Interviewer: The target is the N-terminal domain-containing propionate catabolism activator, a signal transduction response regulator from Streptococcus sobrinus: MMPTVKVLGIAPYRELQQSMSEVSKQFPDIEIDTCLANLDSAKEIVKSVSPHQYDAILSRGGTADLIKDMINIPVIDVSISL

The starting antibody Fv, numbered sequentially along each chain, is: VH: EVQLVESGGGLVQPGGSLRLSCAASGFTLRYYLIHWVRQAPGKGLEWVGWIFAFFDKTDYADSVKGRFTISADTSKNTAYLQMNSLRAEDTAVYYCARDRHIIDYWGQGTLVTVSS VL: DIQMTQSPSSLSASVGDRVTITCRASQDIDDELAWYQQKPGKAPKLLIYSASSLQSGVPSRFSGSGSGTDFTLTISSLQPEDFATYYCQQDYRLPFTFGQGTKVEIK

Backbone model:
């Protein structure tokens, strides 16, 4: 019925990965595939993503800046506010 | 039926402002990338920018960055292009287009003329 | 920015002719290339995506080929409704960019 937005979530640590998974469970119109990755492994993951697999990437800070020049879909910089 | 309808074009002086609308029907705009693409009279196509309304995420071509703002009102199923500090070189037909992995539907375009 | 260069800028052809239009990217864009048709006073219409995939509803006389930097649109037997301007577009990296267009005119 409702389109599902498919998102790749690149998280540098488990707490952020878990938060992304909780968001995916709470909202039926989003599906977030999460992975735990640092800067270098994030680049390798992004290189392996087909251009039609995801509608957007969620990423944080420096990783978001790094990968937005490697991809042709929106890269969303999620802030971790303290 | 998927349809996009641009409106709000017209004649404006250099330095002026204009807001274009892109009304979508036959699909829920929130789940698609909406592009703005312009075409100067007798010239080719130039990408202006996009919005993914689901995340309110925008990006722009360097030629318009800082002057143009793309937004969406998902309750009206409509995207907008706010154009400020207009220049003669912004004169074009402005199209909006839908993208989910590919750009598959375009509106009819609306003409913006920037002239003294 | 990735520059897209089309060749030729214009051509004249007769109904039934085989027409070939080329597009060259300034860097490797894999297969991230689309072809559009535009008639005067109308919006562009998608013909080919991912270099060689035919869009639904587009006649099979249209085909695309190529990867990397060199791409081709072919119309196997030109029809009266095919007289238009054709654009290639890369969707590999922002900003998305278009070729300057190839106008196909009746001979």
């Amino acid at each position: 019925m409702m389109p599902t937005v498919k998102v790749l979530g690149i998280a540098p640590y488990r707490e952020l990965q878990q938060s992304m998974s909780e968001v995916s469970k709470q909202f039926p119109d989003i599906e977030i595939d999460t992975c735990l990755a640092n800067l270098d492994s994030a680049k390798e993951i992004v290189k392996s993503v087909s251009p039609h697999q995801y509608d957007a990437i969620l990423s944080r800070g420096g990783t978001a800046d790094l990968i937005k020049d490697m991809i042709n879909i929106p890269v969303i910089d999620v802030s971790i506010s303290l | 039926e998927v349809q996009l309808v641009e409106s709000g074009g017209g004649l404006v002086q250099p330095g002026g402002s204009l807001r274009l609308s892109c009304a979508a029907s036959g699909f829920t705009l929130r789940y698609y990338l909406i592009h703005w693409v312009r075409q100067a009279p007798g010239k080719g196509l130039e990408w202006v920018g996009w919005i993914f309304a689901f995340f309110d995420k925008t990006d722009y071509a360097d030629s318009v960055k800082g002057r143009f703002t793309i937004s969406a009102d998902t309750s009206k199923n409509t995207a907008y292009l706010q154009m400020n500090s207009l220049r003669a070189e912004d004169t074009a037909v402005y199209y909006c287009a839908r993208d989910r992995h590919i750009i598959d539907y375009w509106g009819q375009g609306t003409l913006v003329t920037v002239s003294s | 920015d990735i520059q897209m260069t089309q060749s030729p800028s214009s051509l004249s052809a007769s109904v039934g002719d085989r027409v070939t239009i080329t597009c060259r990217a300034s860097q490797d864009i894999d297969d991230e290339l689309a072809w559009y048709q535009q008639k005067p006073g109308k919006a562009p219409k998608l013909l080919i995506y991912s270099a060689s995939s035919l869009q639904s509803g587009v006649p099979s006389r249209f085909s695309g080929s190529g990867s990397g930097t060199d791409f081709t649109l072919t119309i196997s037997s030109l029809q009266p409704e095919d007289f238009a301007t054709y654009y290639c577009q890369q969707d590999y990296r922002l900003p998305f960019t278009f070729g300057q267009g190839t106008k196909v005119e009746i001979k």

Where does it sit?

Designer: Across target strands carrying V5, V7, I30, A56, L58 and I76, plus neighboring loops and helix residues D69 and M70. Heavy-chain aromatics cover the hydrophobic strands, heavy-chain arginines pair with target D29 and D55, and the light chain reaches target N72. Every structure and binding change here is a prediction, not a measurement.

Interviewer: Heavy-chain K57 rests against target I76, light-chain D31 has no steady contact, and light-chain D91 hydrogen-bonds to target N72 through backbone. If I introduce heavy-chain K57->S with light-chain D31->S/D91->N, does binding go down?

Designer: No, predicted binding rises greatly, and this becomes the baseline. S57 only grazes the target, S31 stays free, and N91 keeps the bond. Heavy-chain H101 gains contact with target D55. Shedding charges that lack salt bridges may help, but no single swap can take credit.

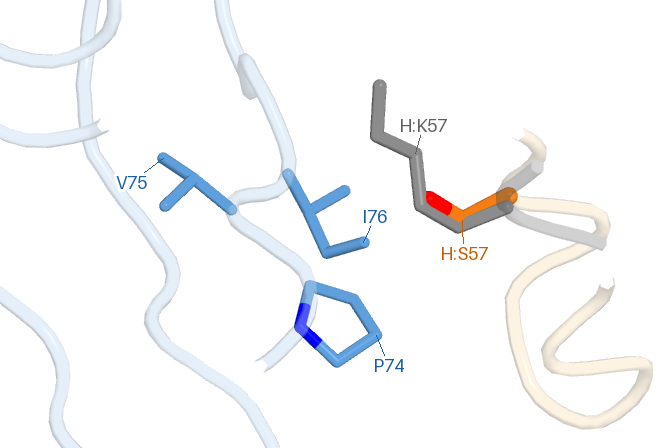
Heavy-chain K57->S beside target P74, V75 and I76, with the old side chain gray, the new one orange and target residues blue. Here and below, any dashes link polar atoms that lie close in one sampled model; the text counts only contacts that most of the models share.

Interviewer: Heavy-chain R30 salt-bridges target D29, while light-chain S50 brushes target H52 and light-chain Y92 brushes I71 and N72. Is heavy-chain R30->G with light-chain S50->R/Y92->P expected to keep, gain or lose binding?

Designer: Likely to lose a great deal. R50 meets H52 and P92 forms a backbone bond with N72, but the salt bridge goes, as do light-chain R93's hydrogen bonds to the backbone of target D69 and M70. Glycine and proline may also disturb their loops.

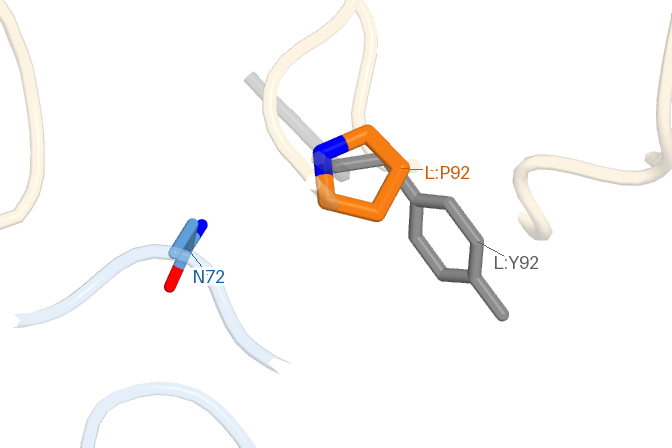
Light-chain Y92->P beside target N72.

Interviewer: Where does light-chain Y92->A alone, removing that lightly touching ring, stand against the baseline?

Designer: Level, as predicted. Alanine still grazes target I71 and N72, and light-chain E32 gains contact with target H52. Light-chain R93's two hydrogen bonds vanish again, so their loss alone probably doesn't explain the previous drop.

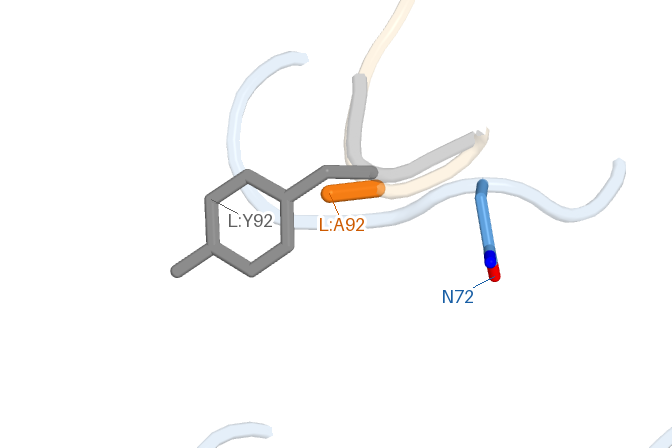
Light-chain Y92->A beside target N72.

Interviewer: Heavy-chain D99, in CDR-H3, has no steady target contact. Would D99->S bind better or worse?

Designer: Better in the prediction, so it joins the baseline. Serine makes no steady contact either. Light-chain E32 gains contact with target H52, while heavy-chain F52 and H101 stop pressing against target D55. The contacts don't explain the gain; perhaps removing a charge changes how the loop sits.

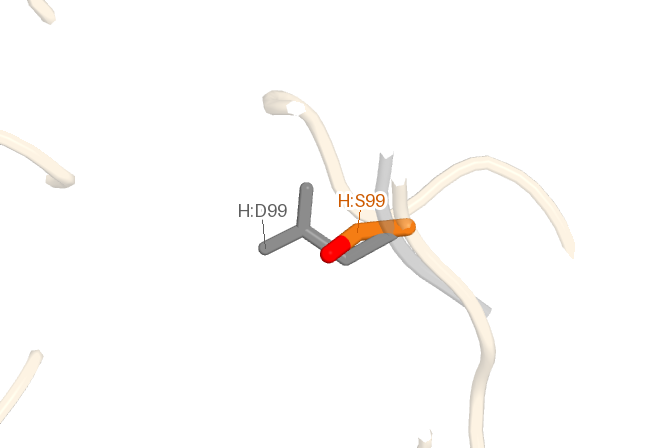
Heavy-chain D99->S, with no target residue close enough to draw.

Interviewer: Light-chain Y92 still skims target I71 and N72. If I introduce Y92->G, does binding go down?

Designer: No, modelled binding holds steady. Glycine skims the same residues, though light-chain R93 loses both hydrogen bonds and its packing against target M70. The ring seems dispensable, but the baseline keeps it.

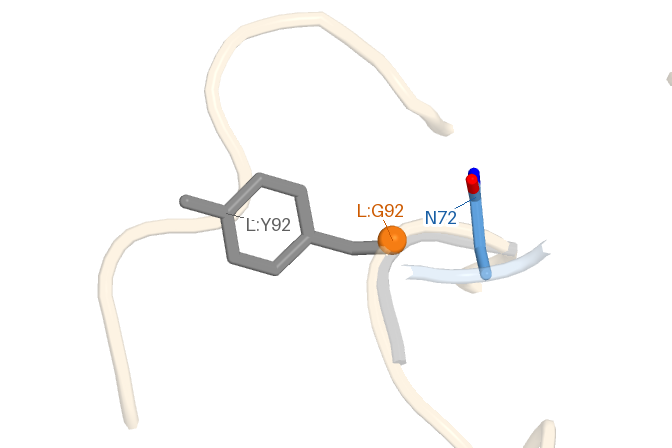
Light-chain Y92->G beside target N72.

Interviewer: Heavy-chain F52 covers target V5, A56 and P74, and heavy-chain I102 touches target H52. Light-chain R93 bonds to target D69 and M70 and lies against M70 and I71. What is expected of heavy-chain F52->V/I102->Q with light-chain R93->L?

Designer: A large predicted loss. The antibody cannot be placed reliably, so there are no new contacts to read. Shrinking F52 could leave a hydrophobic gap, but the three effects are inseparable.

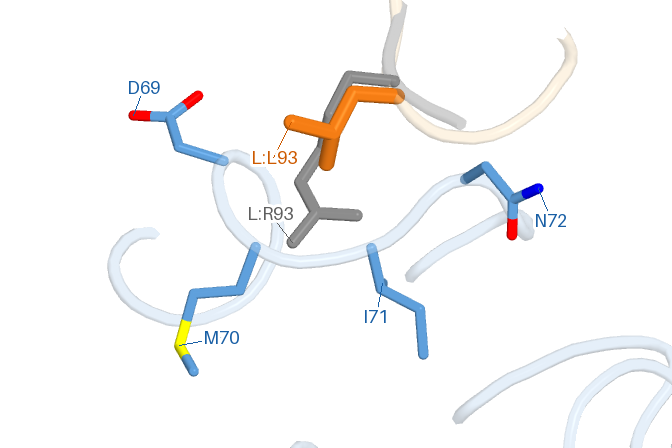
Light-chain R93->L at target D69, M70, I71 and N72.

Interviewer: Where does heavy-chain I102->V stand, trimming the residue against target H52?

Designer: Level with the baseline in predicted binding. The shorter valine loses steady contact, suggesting that this touch contributes little.

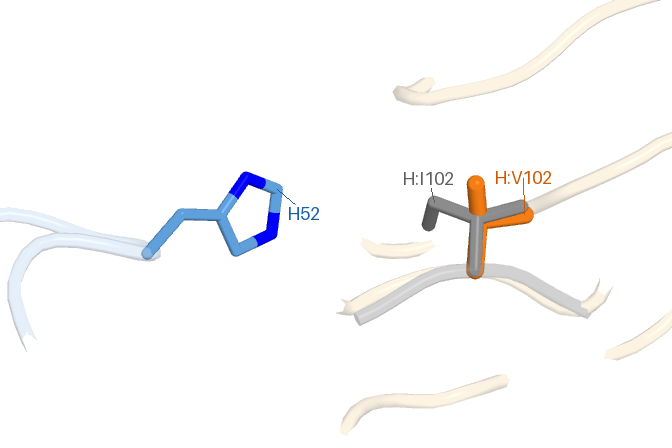
Heavy-chain I102->V near target H52.

Interviewer: Heavy-chain Y31 covers target M2, P3, V5 and D29, hydrogen-bonding to D29. Heavy-chain R100 bonds to target T4's backbone and salt-bridges D55. Light-chain F96 touches target N72. Would heavy-chain Y31->W/R100->Y with light-chain F96->Y bind better or worse?

Designer: Far worse, by prediction. W31 keeps the packing but loses the hydrogen bond. Y100 hydrogen-bonds to D55 without the charge pairing or the T4 bond. Y96 gains a bond to N72's backbone, while heavy-chain H101 loses its bond to target H52. Larger or neutral rings seem poor substitutes for those polar partnerships.

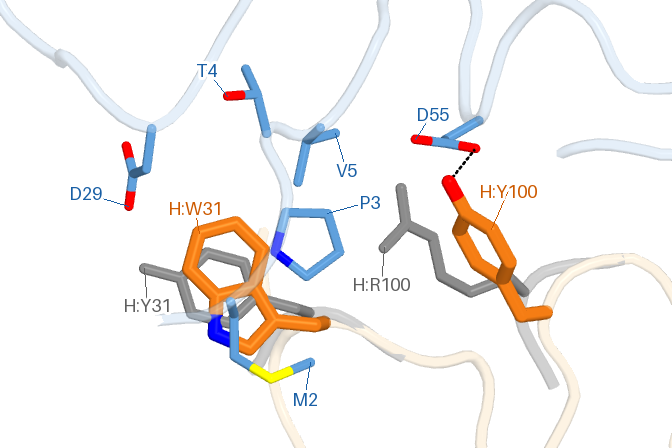
Heavy-chain Y31->W/R100->Y beside target M2, P3, T4, V5, D29 and D55.

Interviewer: If I introduce light-chain Y92->D, putting a charge where tyrosine grazes target I71 and N72, does binding go down?

Designer: No, computed binding is about unchanged. Aspartate grazes them too. Light-chain R93's hydrogen bonds and heavy-chain R30's salt bridge disappear, so neither looks essential.

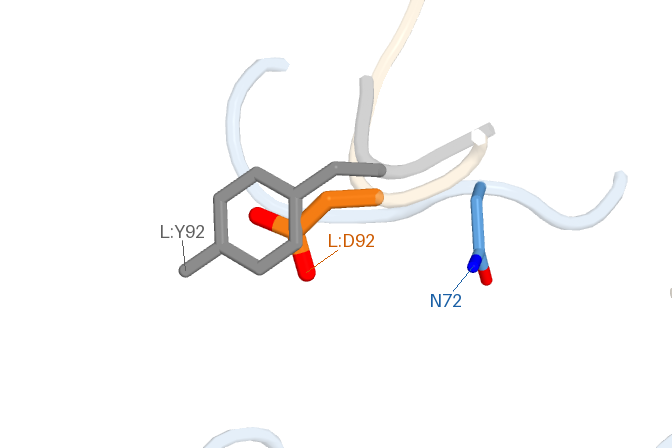
Light-chain Y92->D beside target N72.

Interviewer: Heavy-chain Y31 covers the target's N-terminus and D29, heavy-chain F55 spans target V7, I30, A56, L58 and I76, and heavy-chain D59 has no steady contact. Should Y31->Q/F55->M/D59->S keep, gain or lose binding?

Designer: It is predicted to lose heavily. Q31 bonds to the backbone of M2 and P3 and touches V5, but leaves D29. M55 reaches only L58 and I76, and S59 stays free. Heavy-chain H101 gains a bond to target Y54's backbone, while heavy-chain F54 slips off V5. The new hydrogen bonds probably cannot repay the lost aromatic coverage.

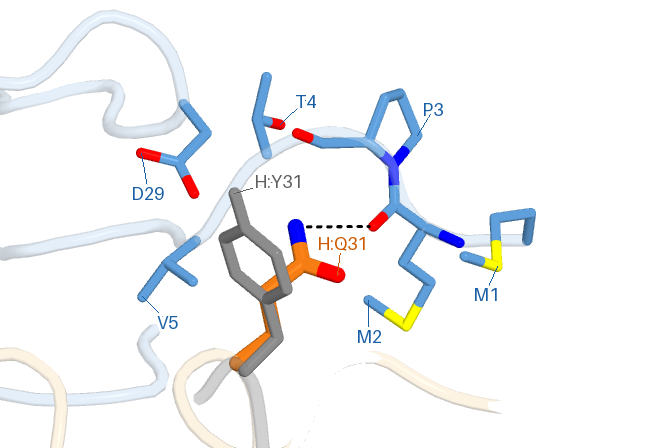
Heavy-chain Y31->Q beside target M1, M2, P3, T4, V5 and D29.

Interviewer: Light-chain E32 touches and hydrogen-bonds to target H52. Where does E32->L stand?

Designer: Level with the baseline in the model. Leucine leans on target P51 instead, perhaps trading a polar contact for a comparable hydrophobic one.

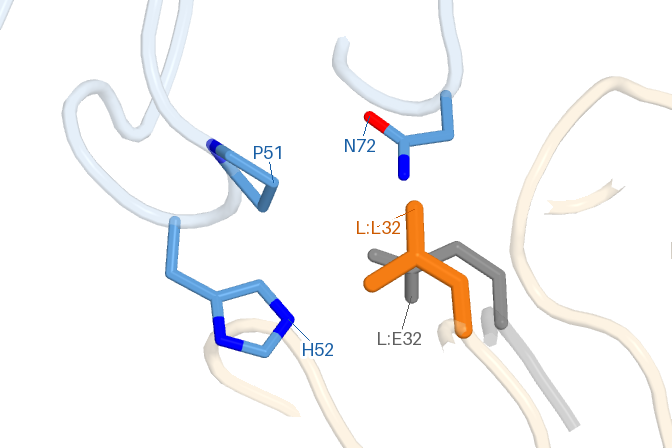
Light-chain E32->L near target P51, H52 and N72.

Interviewer: Heavy-chain S57 skims target P74, V75 and I76, heavy-chain R100 holds target T4 and D55, and light-chain N91 bonds to target N72. Would heavy-chain S57->R/R100->E with light-chain N91->E bind better or worse?

Designer: Far worse in prediction, with no trustworthy placement. E100 would put an acid opposite D55, plausibly repelling it, though the other swaps also restore charges removed earlier.

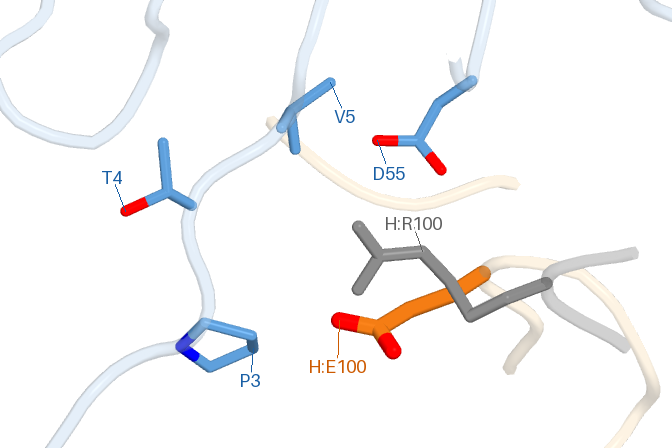
Heavy-chain R100->E at target P3, T4, V5 and D55.

Interviewer: Heavy-chain W50 lies across target N72, I73 and P74. If I introduce W50->H, does binding go down?

Designer: Yes, predicted binding drops. Histidine makes no steady contact, and heavy-chain L33 loses target P74, although heavy-chain F52 regains target D55. The smaller, more polar ring probably cannot span that loop.

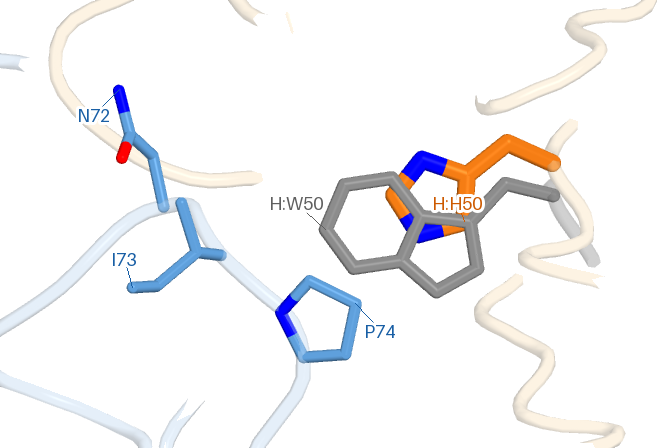
Heavy-chain W50->H near target N72, I73 and P74.

Interviewer: Take heavy-chain Y31, on the target's N-terminus and D29, light-chain Y92, grazing I71 and N72, and light-chain R93, bonded to D69 and M70. What is expected of heavy-chain Y31->I with light-chain Y92->L/R93->H?

Designer: A steep loss of predicted binding. I31 retains only target P3 and V5, L92 still grazes, and H93 merely brushes D69, M70 and I71. Since position 92 tolerates varied swaps, losing Y31's contacts is a reasonable suspect, though R93 may matter too.

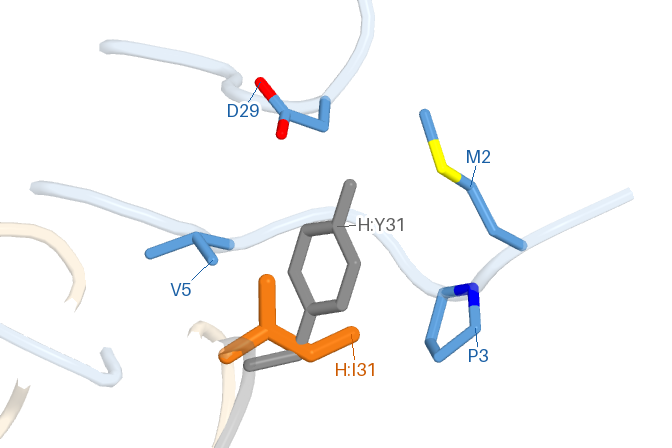
Heavy-chain Y31->I beside target M2, P3, V5 and D29.

Interviewer: Where does light-chain Y92->F stand, removing just the hydroxyl from the ring near target I71 and N72?

Designer: Predicted to be level. The light touch persists and light-chain R93 keeps its bonds, suggesting the hydroxyl adds little.

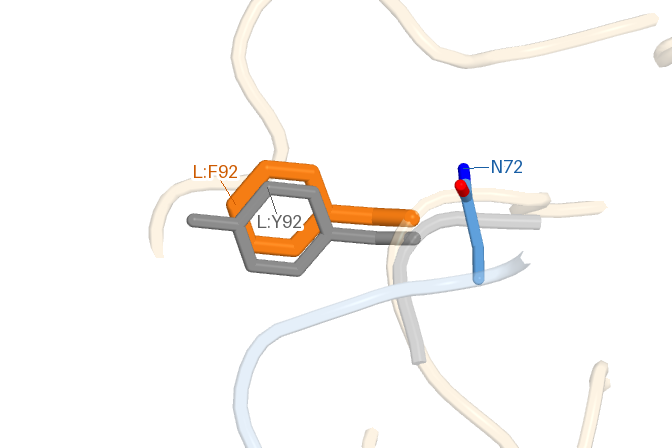
Light-chain Y92->F beside target N72.

Interviewer: Which design comes out best overall?

Designer: The one carrying heavy-chain K57->S/D99->S and light-chain D31->S/D91->N, with a confidently modelled interface and far better predicted binding than the start: VH: EVQLVESGGGLVQPGGSLRLSCAASGFTLRYYLIHWVRQAPGKGLEWVGWIFAFFDSTDYADSVKGRFTISADTSKNTAYLQMNSLRAEDTAVYYCARSRHIIDYWGQGTLVTVSS VL: DIQMTQSPSSLSASVGDRVTITCRASQDIDSELAWYQQKPGKAPKLLIYSASSLQSGVPSRFSGSGSGTDFTLTISSLQPEDFATYYCQQNYRLPFTFGQGTKVEIK

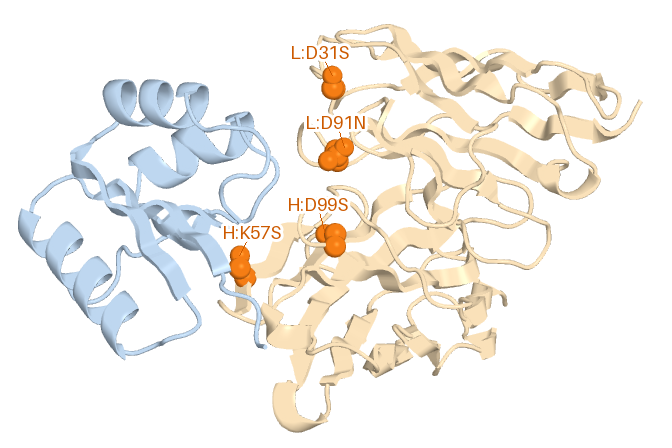
The final complex, with the target pale blue, the binder pale orange and changed side chains as orange spheres.

Interviewer: What does this target want from a binder?

Designer: The predictions favor broad aromatic coverage: heavy-chain W50 over target N72 to P74, and heavy-chain F52, F54 and F55 over the hydrophobic strands. They also favor heavy-chain Y31, combining packing with a bond to target D29, and positively charged heavy-chain R100 opposite target D55. Of these, only W50 is changed alone, so the others are less certain.

Small or neutral residues are favored at heavy-chain 57 and 99 and light-chain 31 and 91, with only 99 isolated. Light-chain 32 and 92 and heavy-chain 102 tolerate the single swaps tried. Avoid shrinking the central aromatics, placing an acid opposite target D55, or giving up broad packing for scattered hydrogen bonds.